# Designing a nanobody against a DUF3310 domain-containing protein

Target sequence: MADDPINPKHYAGTECAEIGERLTGNSYQVLKYNWRLGKKDAATIELGKSIWYLDREIELAWAGWRPPTALVLPTDAWFYERYRHRDDHVQAVAINLINWNRHGDRDCLHILRAELTKLHHTLEENN

Starting nanobody, numbered sequentially: QVQLQESGGGLVQPGGSLRLSCAASGTTFRNKQGGWYRQAPGKERELVASIFFRGRKFYAESVEGRFTISRDNVKNTLYLQMNSLKPEDTAMYYCRDFEGYSWGQGTQVTVSS

All structures and all effects of substitutions described here are computed predictions, not measurements.

## 1. Positions 58, 96 and 98

Changing F to L at position 58, R to P at 96 and F to Y at 98 gives a nanobody predicted to bind far worse. In CDR3, proline cannot keep the salt bridge to target D105, and tyrosine retains target I111 but loses C108. The CDR2 leucine shifts from target H110 and I111 toward E115 and K118. The starting sequence remains the working design.

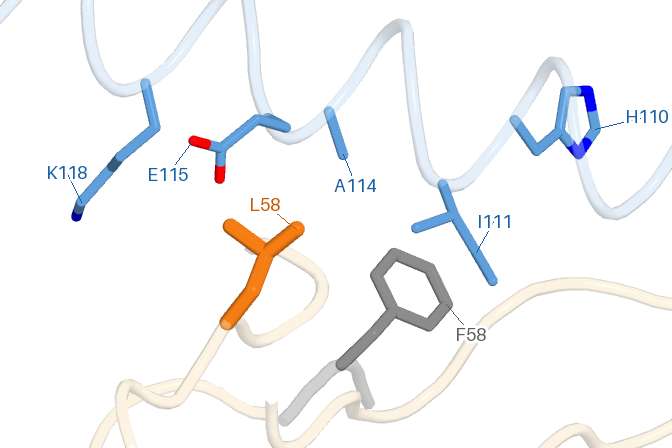
F to L at position 58 beside target H110, I111, A114, E115 and K118, with the old side chain gray, the new one orange and target residues blue. These views use one predicted model apiece and draw its polar contacts as dashes; the text counts only contacts that most of the models share.

## 2. Positions 30, 31 and 54

With R to S at position 30, N to V at 31 and R to L at 54, the design is predicted to bind far worse and cannot be placed reliably on the target. Originally, binder N31 in CDR1 rests against target A77 and Y80, while R54 in CDR2 hydrogen-bonds to the backbone of target R86, which leucine's side chain cannot do.

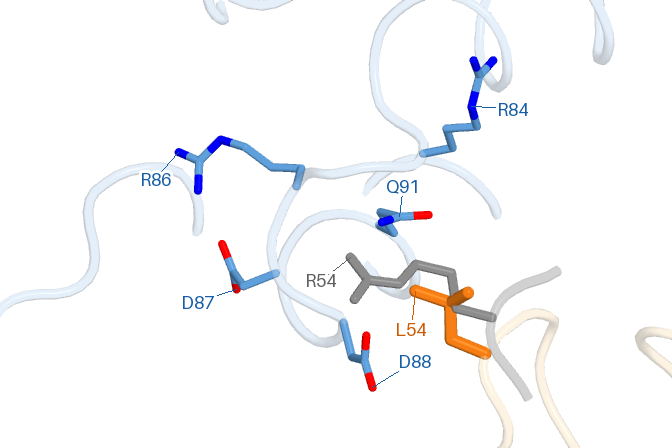
R to L at position 54, near target R84, R86, D88 and Q91.

## 3. Positions 30 and 50

R to S at position 30, paired with S to G at 50, is predicted to bind far worse, again with an uncertain placement. Binder R30 has no consistent contact and S50 only grazes target I111, so the contacts do not explain the loss.

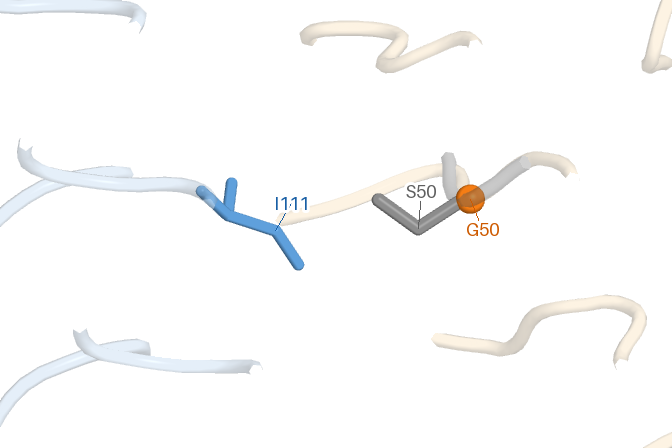
S to G at position 50 near target I111, overlaid on the earlier design's pose.

## 4. Positions 31 and 58

The substitutions are N to Q at position 31 and F to M at 58, and the result is predicted to bind far worse. Glutamine keeps target Y80 but loses A77. Methionine reaches target I111 and E115 but gives up H110 and A114, suggesting that a flexible chain covers this helix less well than a ring.

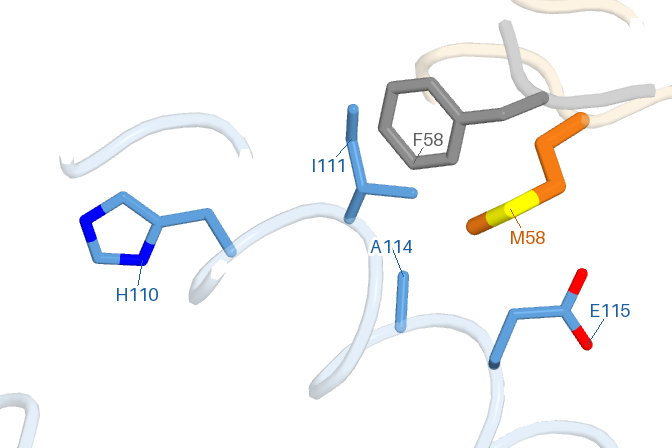
F to M at position 58, beside target H110, I111, A114 and E115.

## 5. Positions 33, 53 and 100

A variant carrying Q to I at position 33, F to P at 53 and G to A at 100 is predicted to bind far worse, with no dependable binding orientation. Isoleucine cannot reproduce the glutamine's hydrogen bond to target N96, and proline removes a ring that lies against target F79, Y80, Q91 and I95. Either loss could matter.

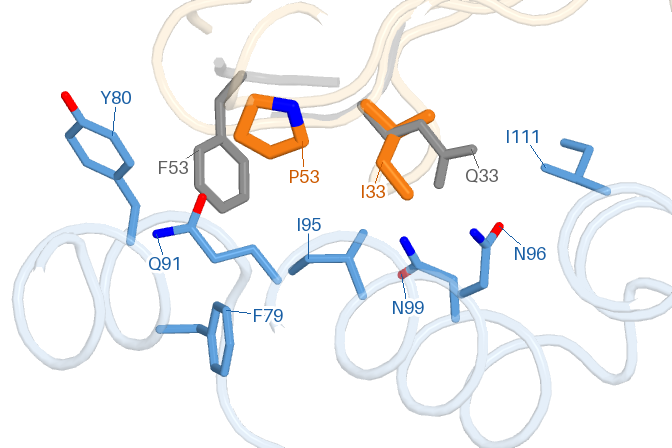
Q to I at position 33 and F to P at 53 near target Y80, I95 and N96, overlaid on the earlier design's pose.

## 6. Positions 96, 98 and 99

After R to K at position 96, F to L at 98 and E to S at 99, the nanobody is predicted to bind far worse. Lysine preserves the salt bridge to target D105, so suspicion falls on the other substitutions. Leucine loses the phenylalanine's close fit against target C108 and I111. Serine hydrogen-bonds to target D76 but abandons T75, R102 and H103.

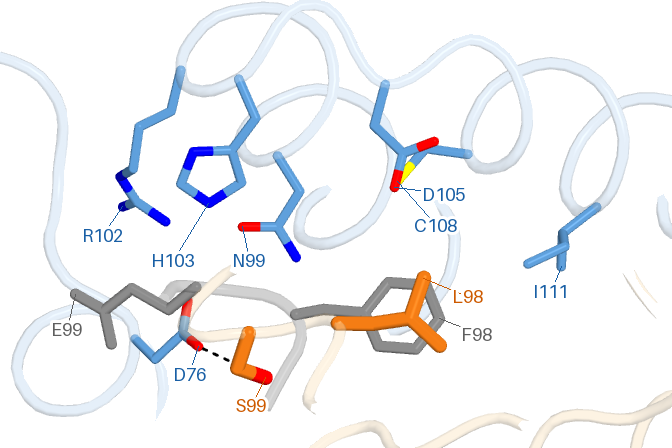
E to S at position 99 and F to L at 98, among target D76, R102, H103, C108 and I111.

## 7. Positions 34 and 58

Combining G to M at position 34 with F to Y at 58 yields a design predicted to bind better. Tyrosine keeps an aromatic ring against target I111 and A114, and binder R54 gains a hydrogen bond to target Q91. Position 34 makes no lasting target contact before or after, though methionine might steady the base of CDR1. Neither substitution can be credited alone, and both enter the working design.

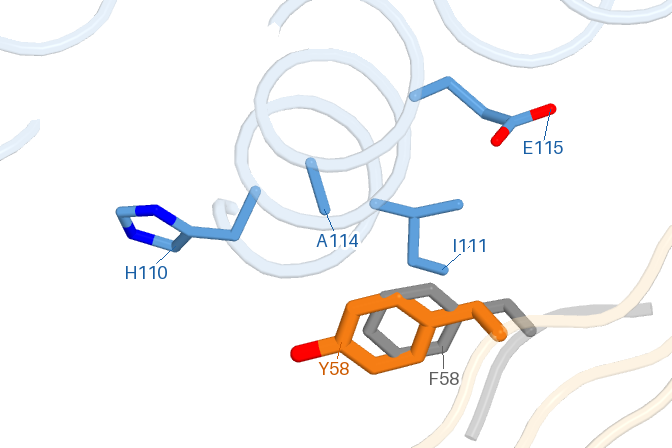
F to Y at position 58, beside target H110, I111, A114 and E115.

## 8. Positions 50, 53 and 101

S to H at position 50, F to V at 53 and Y to W at 101 produce a variant predicted to bind far worse, and its position on the target is unresolved. Valine probably cannot span target Y80, Q91 and I95 as phenylalanine does. Tryptophan replaces a CDR3 tyrosine that hydrogen-bonds to the backbone of target H103.

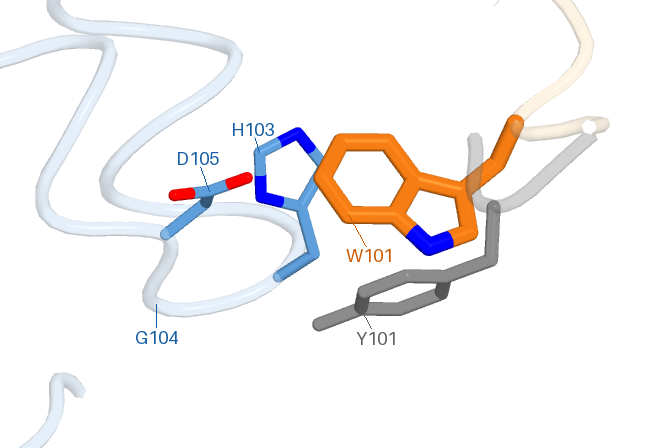
Y to W at position 101 near target H103, G104 and D105, overlaid on the earlier design's pose.

## 9. Positions 54 and 99

With R to K at position 54 and E to N at 99, the nanobody is predicted to bind about as well as the working design. Lysine keeps the hydrogen bond to the backbone of target R86 and forms a salt bridge with target D88, while binder R56 loses its own. Asparagine removes a negative charge beside target D76 and hydrogen-bonds to target D76 and N99. These exchanges appear to balance, and neither substitution is kept.

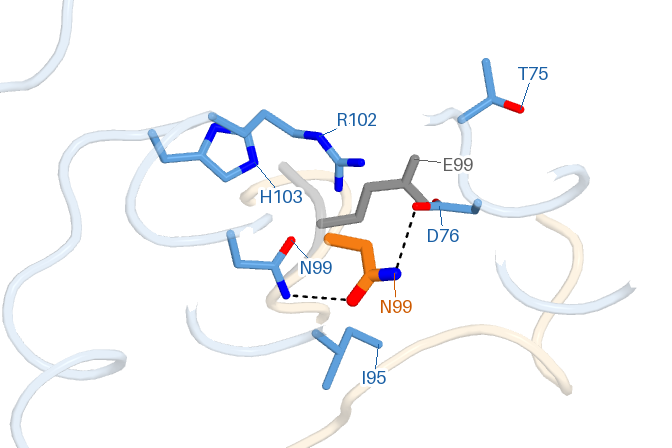
E to N at position 99, among target T75, D76, N99, R102 and H103.

## 10. Positions 33 and 100

Substituting Q to A at position 33 and G to E at 100 leaves a design predicted to bind far worse, without a trustworthy placement. Alanine cannot supply the hydrogen bond to target N96. The glycine only brushes target H103, but CDR3 may depend on its flexibility. As in round 5, these positions change together, so their effects cannot be separated.

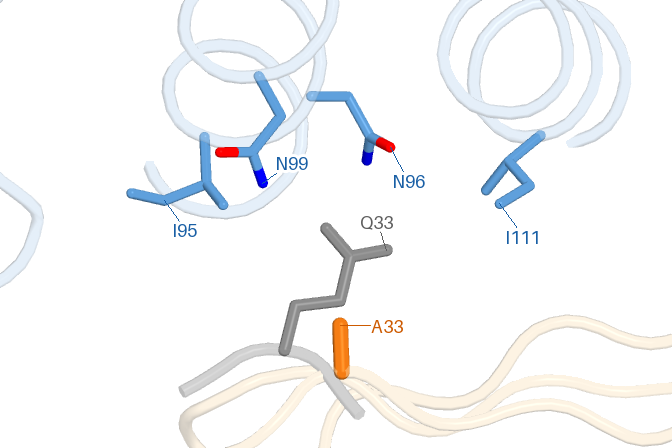
Q to A at position 33, near target I95, N96, N99 and I111.

## 11. Positions 54 and 98

The pairing of R to Q at position 54 and F to T at 98 is predicted to bind worse. Glutamine hydrogen-bonds to the backbone of target R84 but leaves R86, D88 and Q91. Threonine gains hydrogen bonds to target N99 and H103 while losing C108 and I111. The new polar contacts apparently do not make up for the missing charge and ring.

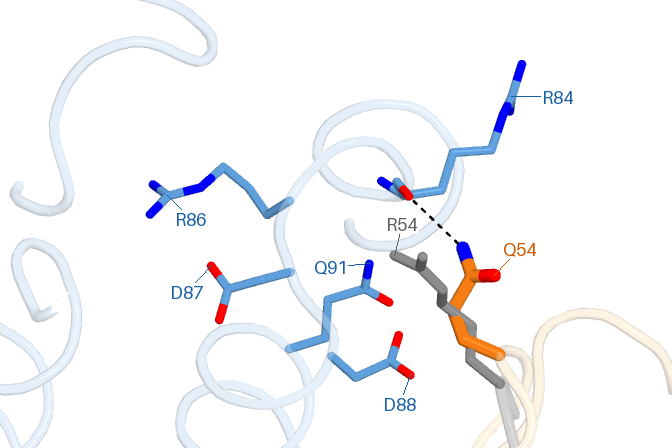
R to Q at position 54, near target R84, R86, D88 and Q91.

## 12. Positions 52, 99 and 101

When F to W at position 52 joins E to K at 99 and Y to L at 101, the nanobody is predicted to bind far worse and has no well-defined orientation. Tryptophan may crowd target Q91, A92 and I95, which the CDR2 phenylalanine touches. Lysine could complement target D76, but it would also bring positive charge near target R102.

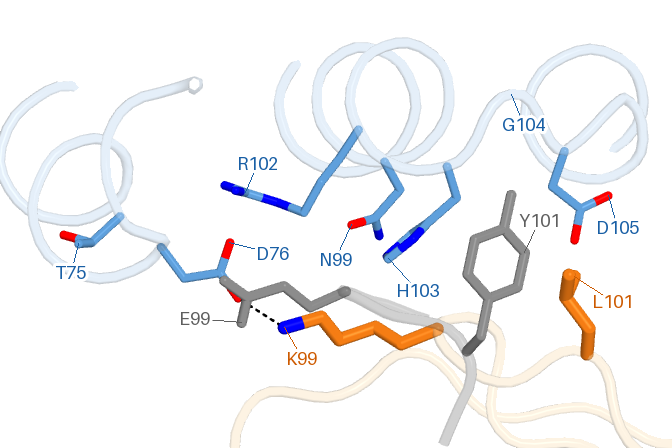
E to K at position 99 and Y to L at 101, near target D76, R102 and H103.

## 13. Positions 32, 52 and 101

K to H at position 32, F to T at 52 and Y to N at 101 give a design predicted to bind better. Histidine settles against target D76, which lysine only skims. Threonine retains just target A92, and asparagine stays against target H103 without the tyrosine's hydrogen bond. The smaller residue at 52 may let its neighbours adjust: binder R56 now reaches target A92, and binder R54 forms a salt bridge with target D88. Individual contributions are unknown, and all three substitutions join the working design.

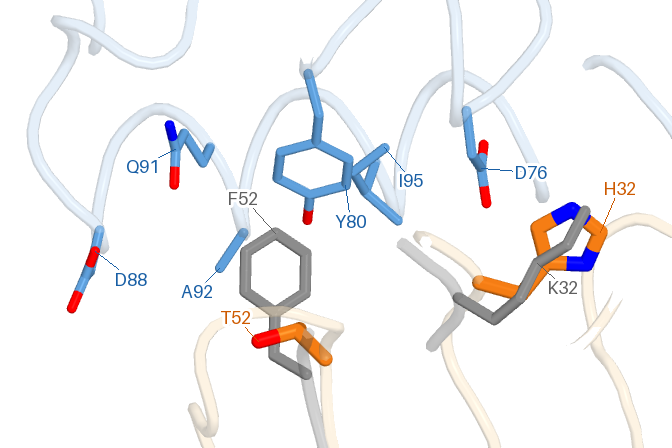
F to T at position 52 and K to H at 32, with target D76, Q91, A92 and I95.

## 14. Positions 58 and 101

Introducing Y to N at position 58 and N to L at 101 creates a variant predicted to bind worse. Leucine still touches target H103. The asparagine at 58 keeps target I111 and hydrogen-bonds to K118 but loses A114, consistent with this helix preferring an aromatic partner.

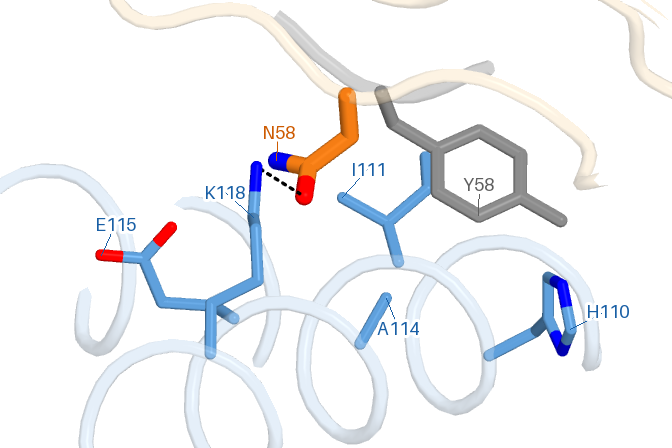
Y to N at position 58, beside target I111, A114 and K118.

## 15. Positions 54, 56 and 99

With R to K at position 54, R to V at 56 and E to N at 99, predicted binding is essentially unchanged. Lysine maintains the salt bridge to target D88, and asparagine again hydrogen-bonds to target D76 and N99. Valine touches target D88 and A92 but forfeits the salt bridge to E115, which seems dispensable in this combination. The working design is retained.

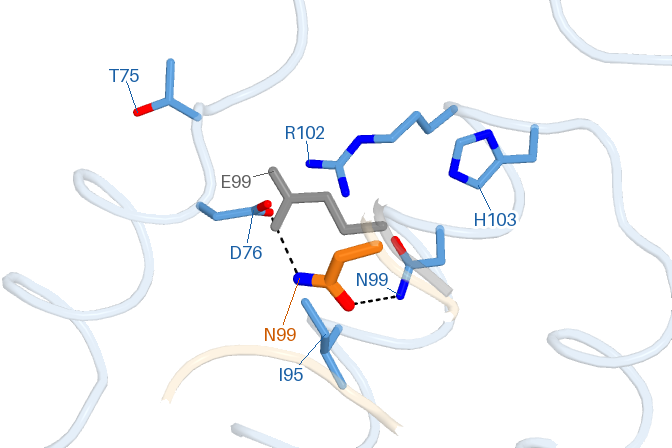
E to N at position 99, surrounded by target T75, D76, N99, R102 and H103.

## 16. Positions 31, 54 and 98

The combination of N to D at position 31, R to Y at 54 and F to L at 98 is predicted to bind far worse. Aspartate loses target Y80 and D76, perhaps repelled by the latter. Tyrosine lies against target Y80, Q91 and I95 but cannot form the salt bridge to D88. Leucine again fails to cover target C108 and I111.

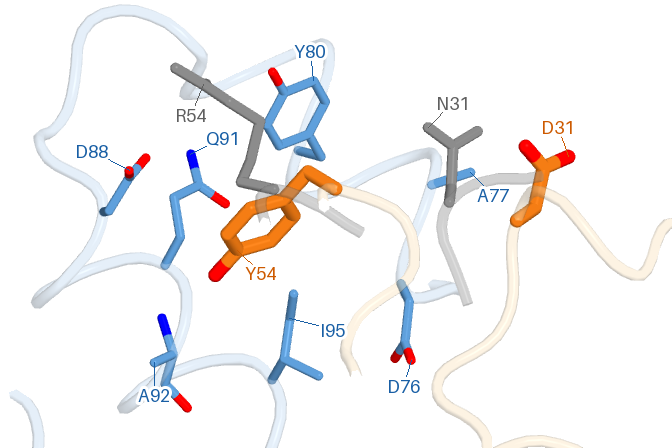
R to Y at position 54 and N to D at 31, with target D76, A77, Y80, D88 and Q91.

## 17. Positions 50, 56 and 99

Changing S to I at position 50, R to K at 56 and E to W at 99 gives a nanobody predicted to bind far worse. Isoleucine gains contact with target I111 while binder F98 loses it, suggesting competition for space. Lysine drops the salt bridge to target E115, and tryptophan loses the hydrogen bond to the backbone of target D76.

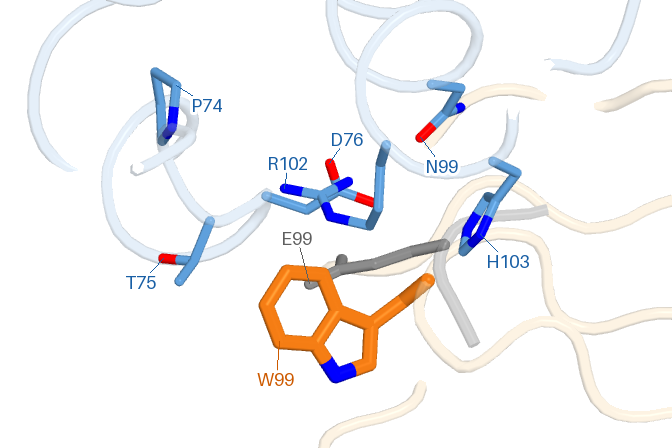
E to W at position 99, near target T75, D76, R102 and H103.

## What the target wants from a binder

The best design comes from round 13 and is predicted to bind far better than the start, with a confidently modelled interface. It carries K to H at position 32, G to M at 34, F to T at 52, F to Y at 58 and Y to N at 101.

Final sequence: QVQLQESGGGLVQPGGSLRLSCAASGTTFRNHQMGWYRQAPGKERELVASITFRGRKYYAESVEGRFTISRDNVKNTLYLQMNSLKPEDTAMYYCRDFEGNSWGQGTQVTVSS

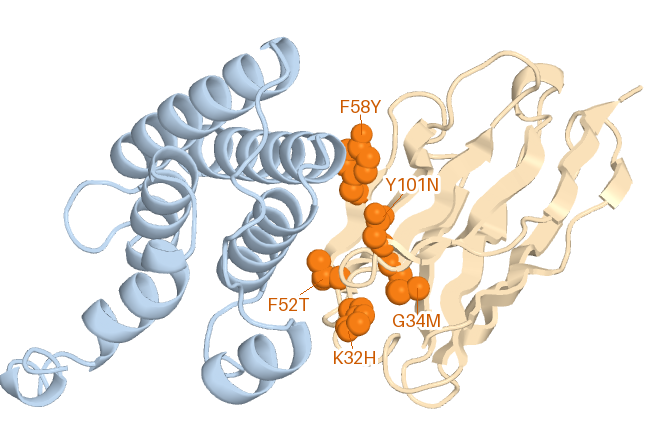
The whole final complex, with the target pale blue, the binder pale orange and the side chains that differ from the start as orange spheres.

Because substitutions always come in groups, each positional preference is an inference. The predictions favor aromatic cover for the target's mostly nonpolar patches: phenylalanine at binder position 98 against C108 and I111, tyrosine or phenylalanine at 58 against I111 and A114, and phenylalanine at 53 against Y80.

The target's polar groups suit a positive charge at binder position 54 near D88, glutamine at 33 for N96, and arginine at 96 for D105. Framework Y37 of the binder hydrogen-bonds to target D107, although it is never varied. Around target D76, the predictions favor asparagine at 31, histidine at 32, and glutamate or asparagine at 99. Threonine suffices at 52 and asparagine at 101.

The changes to avoid are those seen only in designs predicted to bind worse: removing the rings at 53 or 58, neutralizing 54, placing lysine or tryptophan at 99, and replacing the binder's Q33, S50, F98 or G100.